# Varying a minibinder against a Nocardia protein

The target was the mycothiol-dependent maleylpyruvate isomerase metal-binding domain-containing protein from Nocardia.

Target sequence: MDVIDMHRRAADRFGAHVERVGAGQWDLPTPCTEWDVRALVEHVVANHRRMAGLLHGRPFEAVDEEPDRSWRAVTAAVRSGFTLPGALDRTAPSPFGGDGPISGLIFIITADLATHTWDLARATGADEALDAELVAALLPGIERAQPVMTASGRFAPPVPVPDAAGPQERLLGLLGRRMRP

Starting 71-residue minibinder: MKTFQEALDYLREQFKDNEAARRILDEAERIFNREGADAAASYVFRAVSGLSAEIRFAAMWLLSKFKKRSR

Folding the sequences together gives this model.
Amino acid sequence: MDVIDMHRRAADRFGAHVERVGAGQWDLPTPCTEWDVRALVEHVVANHRRMAGLLHGRPFEAVDEEPDRSWRAVTAAVRSGFTLPGALDRTAPSPFGGDGPISGLIFIITADLATHTWDLARATGADEALDAELVAALLPGIERAQPVMTASGRFAPPVPVPDAAGPQERLLGLLGRRMRP
Amino acid sequence: MKTFQEALDYLREQFKDNEAARRILDEAERIFNREGADAAASYVFRAVSGLSAEIRFAAMWLLSKFKKRSR
């Protein structure tokens, strides 16, 4: 699966959950103890605003809108950025030090987005099932990178999962989420 | 991985069944020995652009620290 297709699948699913957030749910706590629903969506928006800026070669200005409108705006900017000649061939500052290829940055942002889709679904009582093809595409890369991701301090420490855990539970566990209390 | 050679060896083992990746990493080692880690990492990032998302991600998190940071 191509990294652009991976991101499209993740972004479509996240967007669907954002659209279903009820008016009284924006202040609900999430599995990310530092963020309620609003702050979680704003965090995801901020990451994608930054990615849009990298792809377009100029800062994407903040949009002073409701979180769901902000999400649609940054998603559109990211998707148009994917079509720009040479955009994916550039390097940009890596979360692991130095500079890395933008396609690698898209991979980790996609994993983060899939994980936050689960956080949002859990917080709002929505369907927690992620895109199974996307999970299968992410899991081997995240398994390999997990020690470096943990050492970076930018990701929650992994949690153990049952030996019989399926791919979604394994991916979420590597990223610090416990599906089953 | 503390060294560029260790990162290359890891990539070779992880993707040993991918012939295109093997050829790229062999050339990267030659560039490393001739021109150093920054040049070799730059080569790898360009050369893997046609390969899977997983290989491109692995190249990033293993080699990006050996690439001089853009301003």

Every structure and outcome here came from computational prediction, not from a measurement at the bench.

## 1. F45L

With the starting design as the reference, F45L lowered predicted affinity for the target. F45, on the binder's third helix, had rested against target G100 and P101. The leucine variant could not be placed reliably, so its contacts were unknown. Aromatic rings often sit well against proline, and leucine may have been a poor stand-in for that flat face.

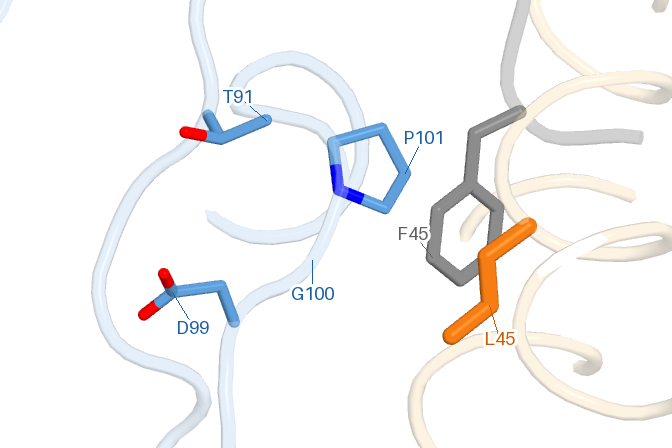
F45L near target T91, D99, G100 and P101, with the old side chain gray, the new one orange and target residues blue. Dashes in these pictures mark polar contacts in a single prediction; the text follows the consensus of the predictions, so the two can differ.

## 2. W61A

When introduced into the starting binder, W61A greatly improved predicted binding. The tryptophan, on helix 4, had touched target F96, R144, A145 and V148, whereas alanine reached only F96. Elsewhere, binder M1 and Y10 gained contact with target P147, and Y10 formed a hydrogen bond to the backbone of target R144, although binder R56 lost its salt bridge to target D2.

The bulky ring had probably propped the proteins apart, and removing it let helix 1 settle closer. This design became the reference.

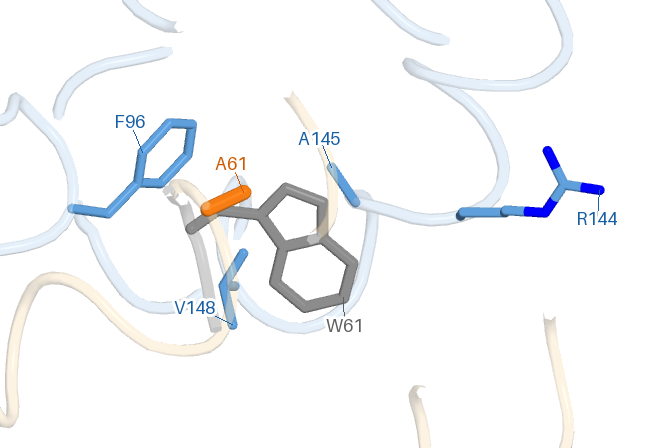
W61A beside target F96, R144, A145 and V148.

## 3. A53Q and E54R

Where A53Q and E54R were made together on helix 4, modelled affinity fell sharply. Glutamine kept alanine's contacts with target V3 and F107 and added D2 and M6. Binder E54 had formed a salt bridge with target R144; arginine instead touched target P140 and put a positive charge beside R144, which also lost its hydrogen bond with binder Q14. Repulsion was a likely cause, though neither substitution was tested alone. Both were dropped.

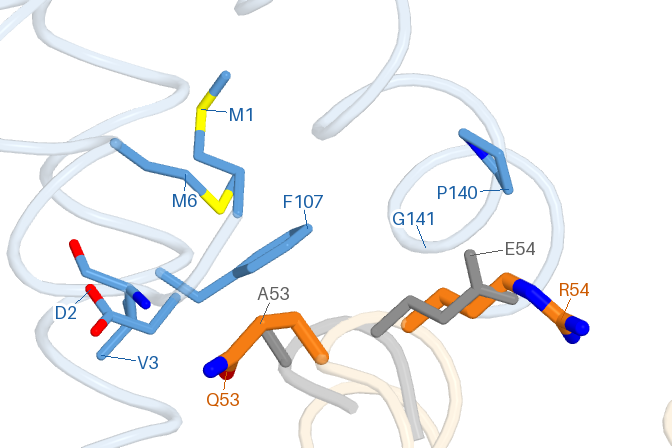
A53Q and E54R with target D2, V3, M6, F107 and P140.

## 4. A61Y and K65Y

For A61Y with K65Y, the predicted call was much weaker binding. Along helix 4, Y61 reached past target F96 to A145, V148 and M149. Y65 touched target F96, V148 and S152, but lacked the backbone hydrogen bond that K65 had made with target G97. Binder M60 also lost target F96 and G100, and binder A53 lost target V3. The added rings may have displaced the helix, and the reference stayed as it was.

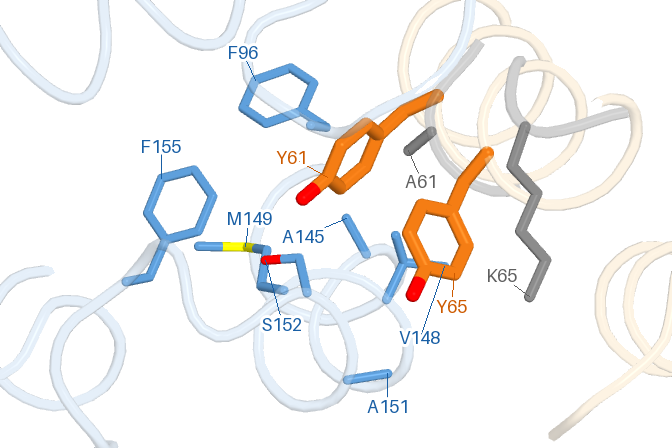
A61Y and K65Y among target F96, A145, V148, M149 and S152.

## 5. F45K and M60Y

F45K with M60Y seemed to hurt binding in the prediction. Lysine still touched target P101, as F45 had. On helix 4, Y60 kept methionine's contacts with target F96, G100, P101, G104 and L105 and added a hydrogen bond to S94, while binder A53 lost target V3. Losing the ring at 45 or crowding position 60 could have been responsible, but the contacts did not settle which. Neither was kept.

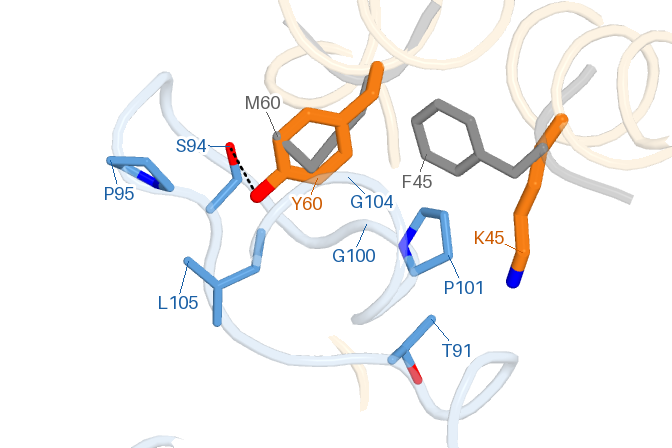
M60Y and F45K near target S94, G100, P101, G104 and L105.

## 6. E54R and F57N

Against the reference, E54R with F57N greatly lowered computed affinity. Binder E54 had paired with target R144, and F57, also on helix 4, had nestled among target F96, G104, F107, I108, G141, I142 and A145. No trustworthy bound arrangement emerged for the variant, which was set aside. Reversing the charge while putting a small polar group into a hydrophobic pocket plausibly undermined the center of the interface.

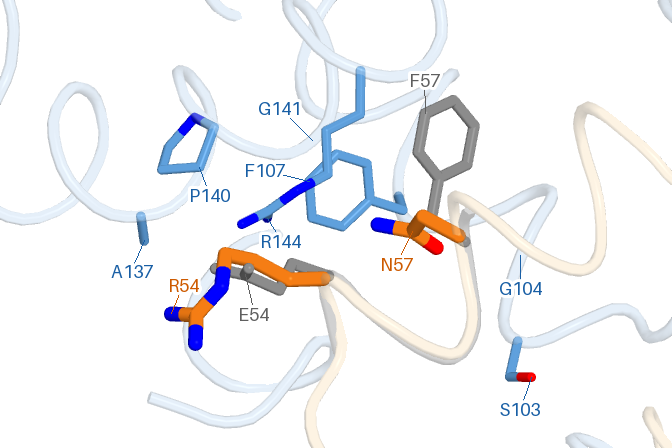
F57N and E54R, with the variant laid onto the earlier design's pose, near target G104, F107, G141 and R144.

## 7. R69L

Introducing R69L had essentially no effect on predicted binding. In the binder's C-terminal loop, arginine had formed a salt bridge with target D99; leucine simply lay against G98 and D99. The salt bridge apparently contributed little, as is common for charge pairs exposed to water. The reference kept R69.

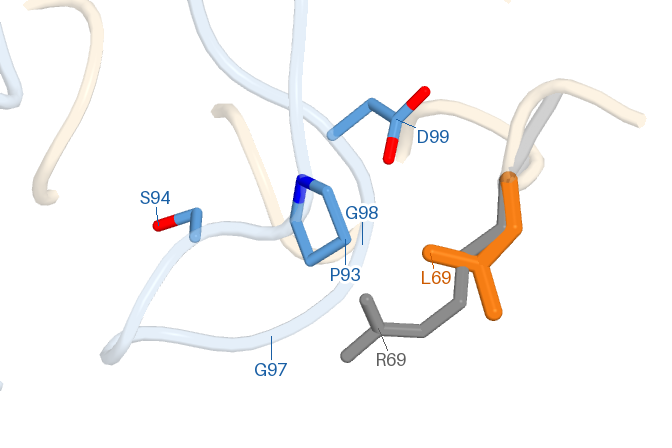
R69L beside target G97, G98 and D99.

## 8. R56M and S64N

With R56M and S64N on helix 4, expected affinity dropped steeply. R56 had only grazed target S103, while methionine lay against S103 and G104. N64 retained serine's hydrogen bonds to target S94 and the G97 backbone, but lost the backbone pairing with D99. Binder K65 also came away from target G97, and binder Q14 lost its hydrogen bond to target R144.

The longer asparagine may have disrupted a close fit along the target strand, though R56M could have contributed. Neither was carried forward.

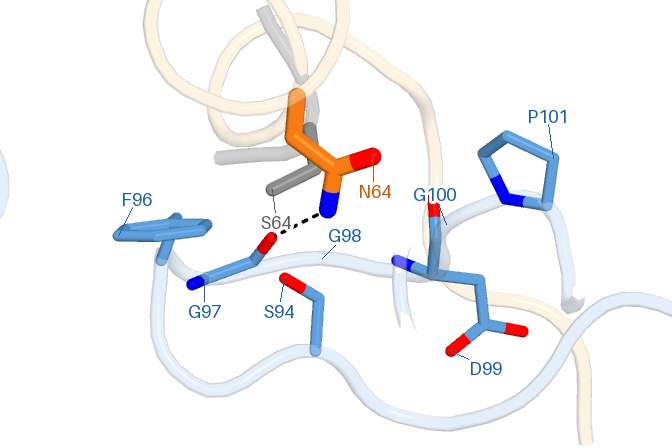
S64N with target S94, F96, G97 and D99.

## 9. R69K

The prediction for R69K was no real change in binding. Lysine stayed in contact with target D99 without arginine's salt bridge. As with leucine, this suggested that the loop position did not depend on that pairing. The reference was unchanged.

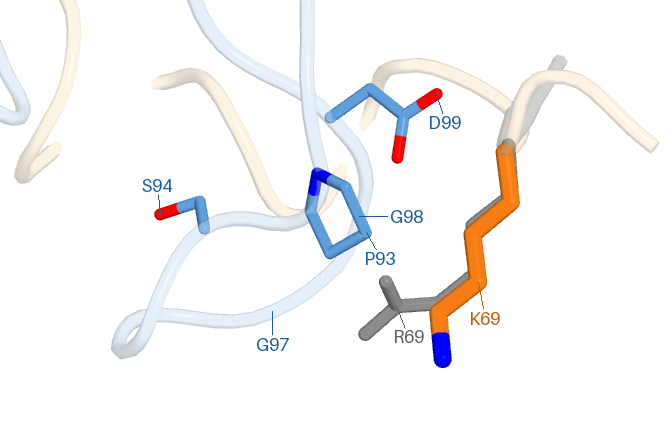
R69K near target G97, G98 and D99.

## 10. F15Q and M60H

F15Q with M60H appeared to weaken modelled binding. On helix 1, F15 had leaned on target R144, which glutamine hardly reached. H60 preserved methionine's contacts and added hydrogen bonds to target S94 and the P101 backbone.

As in design 5, extra hydrogen bonding at 60 came with a poorer result. That largely nonpolar site may prefer flexible methionine, but losing the ring beside R144 was another possible explanation. Both substitutions were dropped.

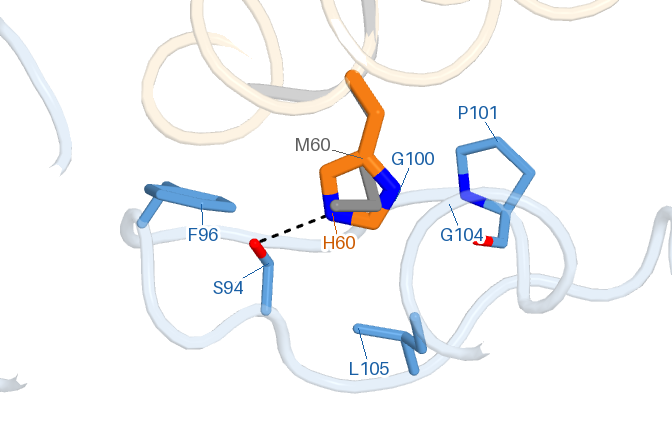
M60H among target S94, F96, P101, G104 and L105.

## 11. Y10I

Relative to the reference, Y10I lowered predicted affinity. The helix 1 tyrosine had touched target R144 and P147 and hydrogen-bonded to the R144 backbone. Isoleucine, shorter and lacking a hydroxyl, only brushed target V148 and A151.

Binder Q14 shifted its hydrogen bond to the R144 backbone and gained target P147, which binder M1 lost. Binder E54 gained target F107, while binder F57 lost target G141. This rearrangement apparently could not replace the tyrosine, so Y10 stayed.

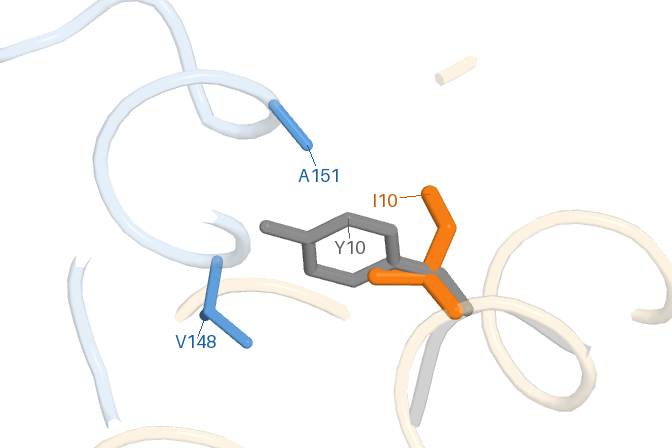
Y10I, with the old binder laid onto the new pose, near target V148 and A151.

## 12. F45V

When introduced into the reference, F45V impaired computed binding. Valine still touched target P101, but hydrogen bonds disappeared between binder Q14 and target R144 and between binder S64 and target S94. Binder A53 also lost target V3. Together with the leucine and lysine designs, this suggested that the ring helped position the binder as a whole. F45 was retained.

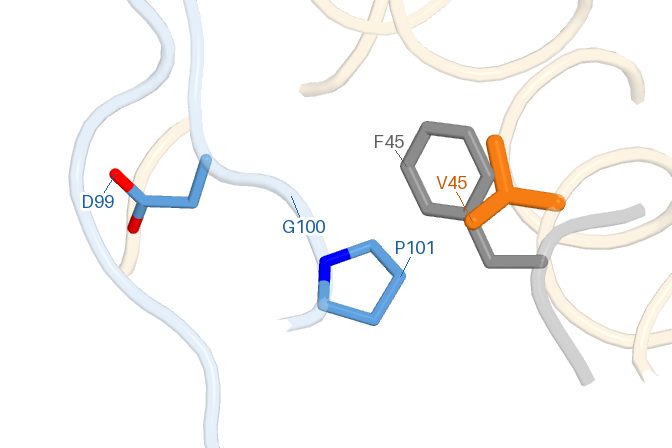
F45V beside target D99, G100 and P101.

## 13. F15Y and A58V

Where F15Y and A58V were made, predicted affinity climbed. Y15 lay against target R144, as phenylalanine had. On helix 4, A58 had made no steady target contact, whereas valine reached target G141 and R144. The backbone of binder Q14 gained a hydrogen bond to R144, and binder E54 gained contact with G141.

Valine may have filled a small gap, although the substitutions were not separated. This design, which also carried W61A, became the reference.

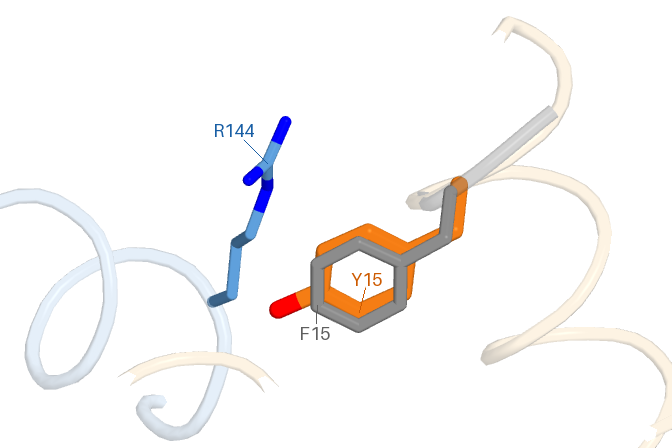
F15Y beside target R144.

## 14. Y15F and S70E

For Y15F with S70E, the predicted call was about the same binding. Either ring at 15 rested on target R144. In the binder's terminal loop, glutamate kept the backbone hydrogen bond to target D99 and traded serine's side-chain bond to D99 for one to target T91.

This hinted that Y15's hydroxyl mattered little and that A58V explained the previous gain, unless S70E masked a loss. The reference kept Y15 and S70.

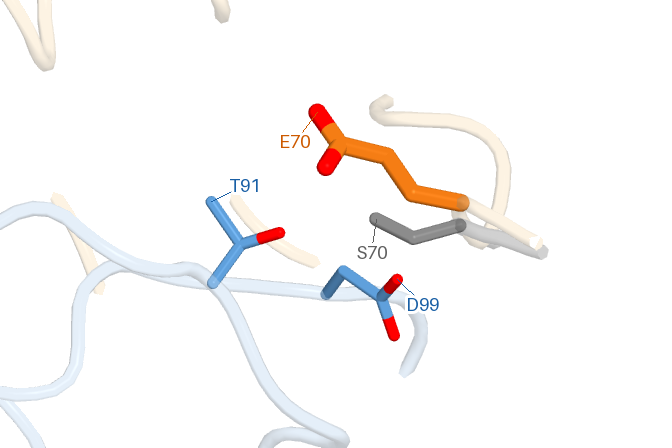
S70E with target T91 and D99.

## 15. A61Y

On its own, A61Y seemed to hurt predicted binding badly. Where alanine had touched only target F96, tyrosine also reached A145, V148 and M149 and hydrogen-bonded to the M149 backbone. Binder F57, however, lost target F96.

Like tryptophan, tyrosine touched more of the target yet fared far worse than alanine, probably because a large ring kept helix 4 from seating closely. A61 stayed.

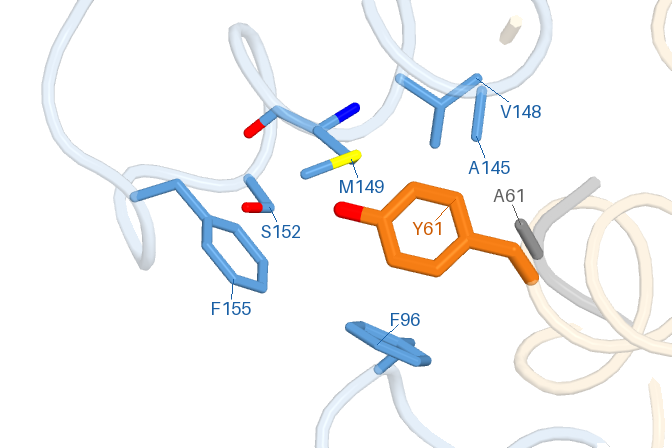
A61Y among target F96, A145, V148 and M149.

## What this target wants from a binder

The best design was number 13, carrying F15Y, A58V and W61A. It had a confidently modelled interface and was predicted to bind far better than the start.

Final sequence: MKTFQEALDYLREQYKDNEAARRILDEAERIFNREGADAAASYVFRAVSGLSAEIRFVAMALLSKFKKRSR

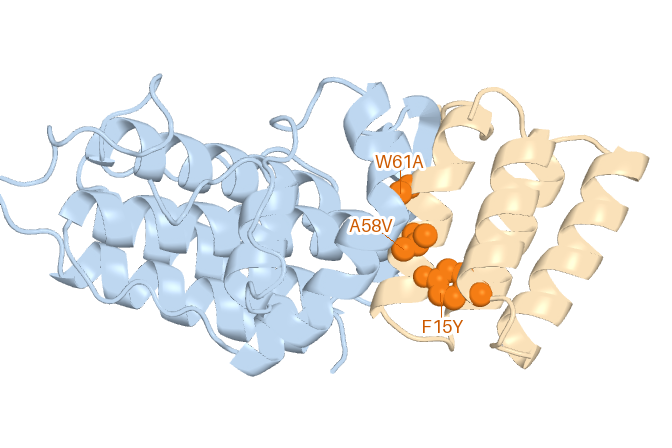
The whole final complex, with the target pale blue, the binder pale orange and side chains that differ from the start as orange spheres.

The predictions favored a closely seated helix 4, most clearly through a small alanine at binder position 61, beside target F96. The best design also placed aromatic F57 in the pocket around target F107 and I108, flexible M60 against target P101 and L105, and compact S64 by target S94 and G97. Those three positions were changed only in paired substitutions, so their individual needs were less certain.

Around target R144, the predictions favored the binder's acidic E54, a tyrosine at 10, an aromatic ring at 15 and probably a modest hydrophobic residue such as valine at 58. Against target P101, phenylalanine was the best residue tried at binder position 45. Loop positions 69 and 70 appeared tolerant.

The changes to avoid, by these predictions, were large rings at 61 and loss of the rings at 10 or 45. Paired substitutions also warned against positive charge at 54, a small polar residue at 57, polar rings at 60 and disruption of the binder's backbone hydrogen bonding to target G97.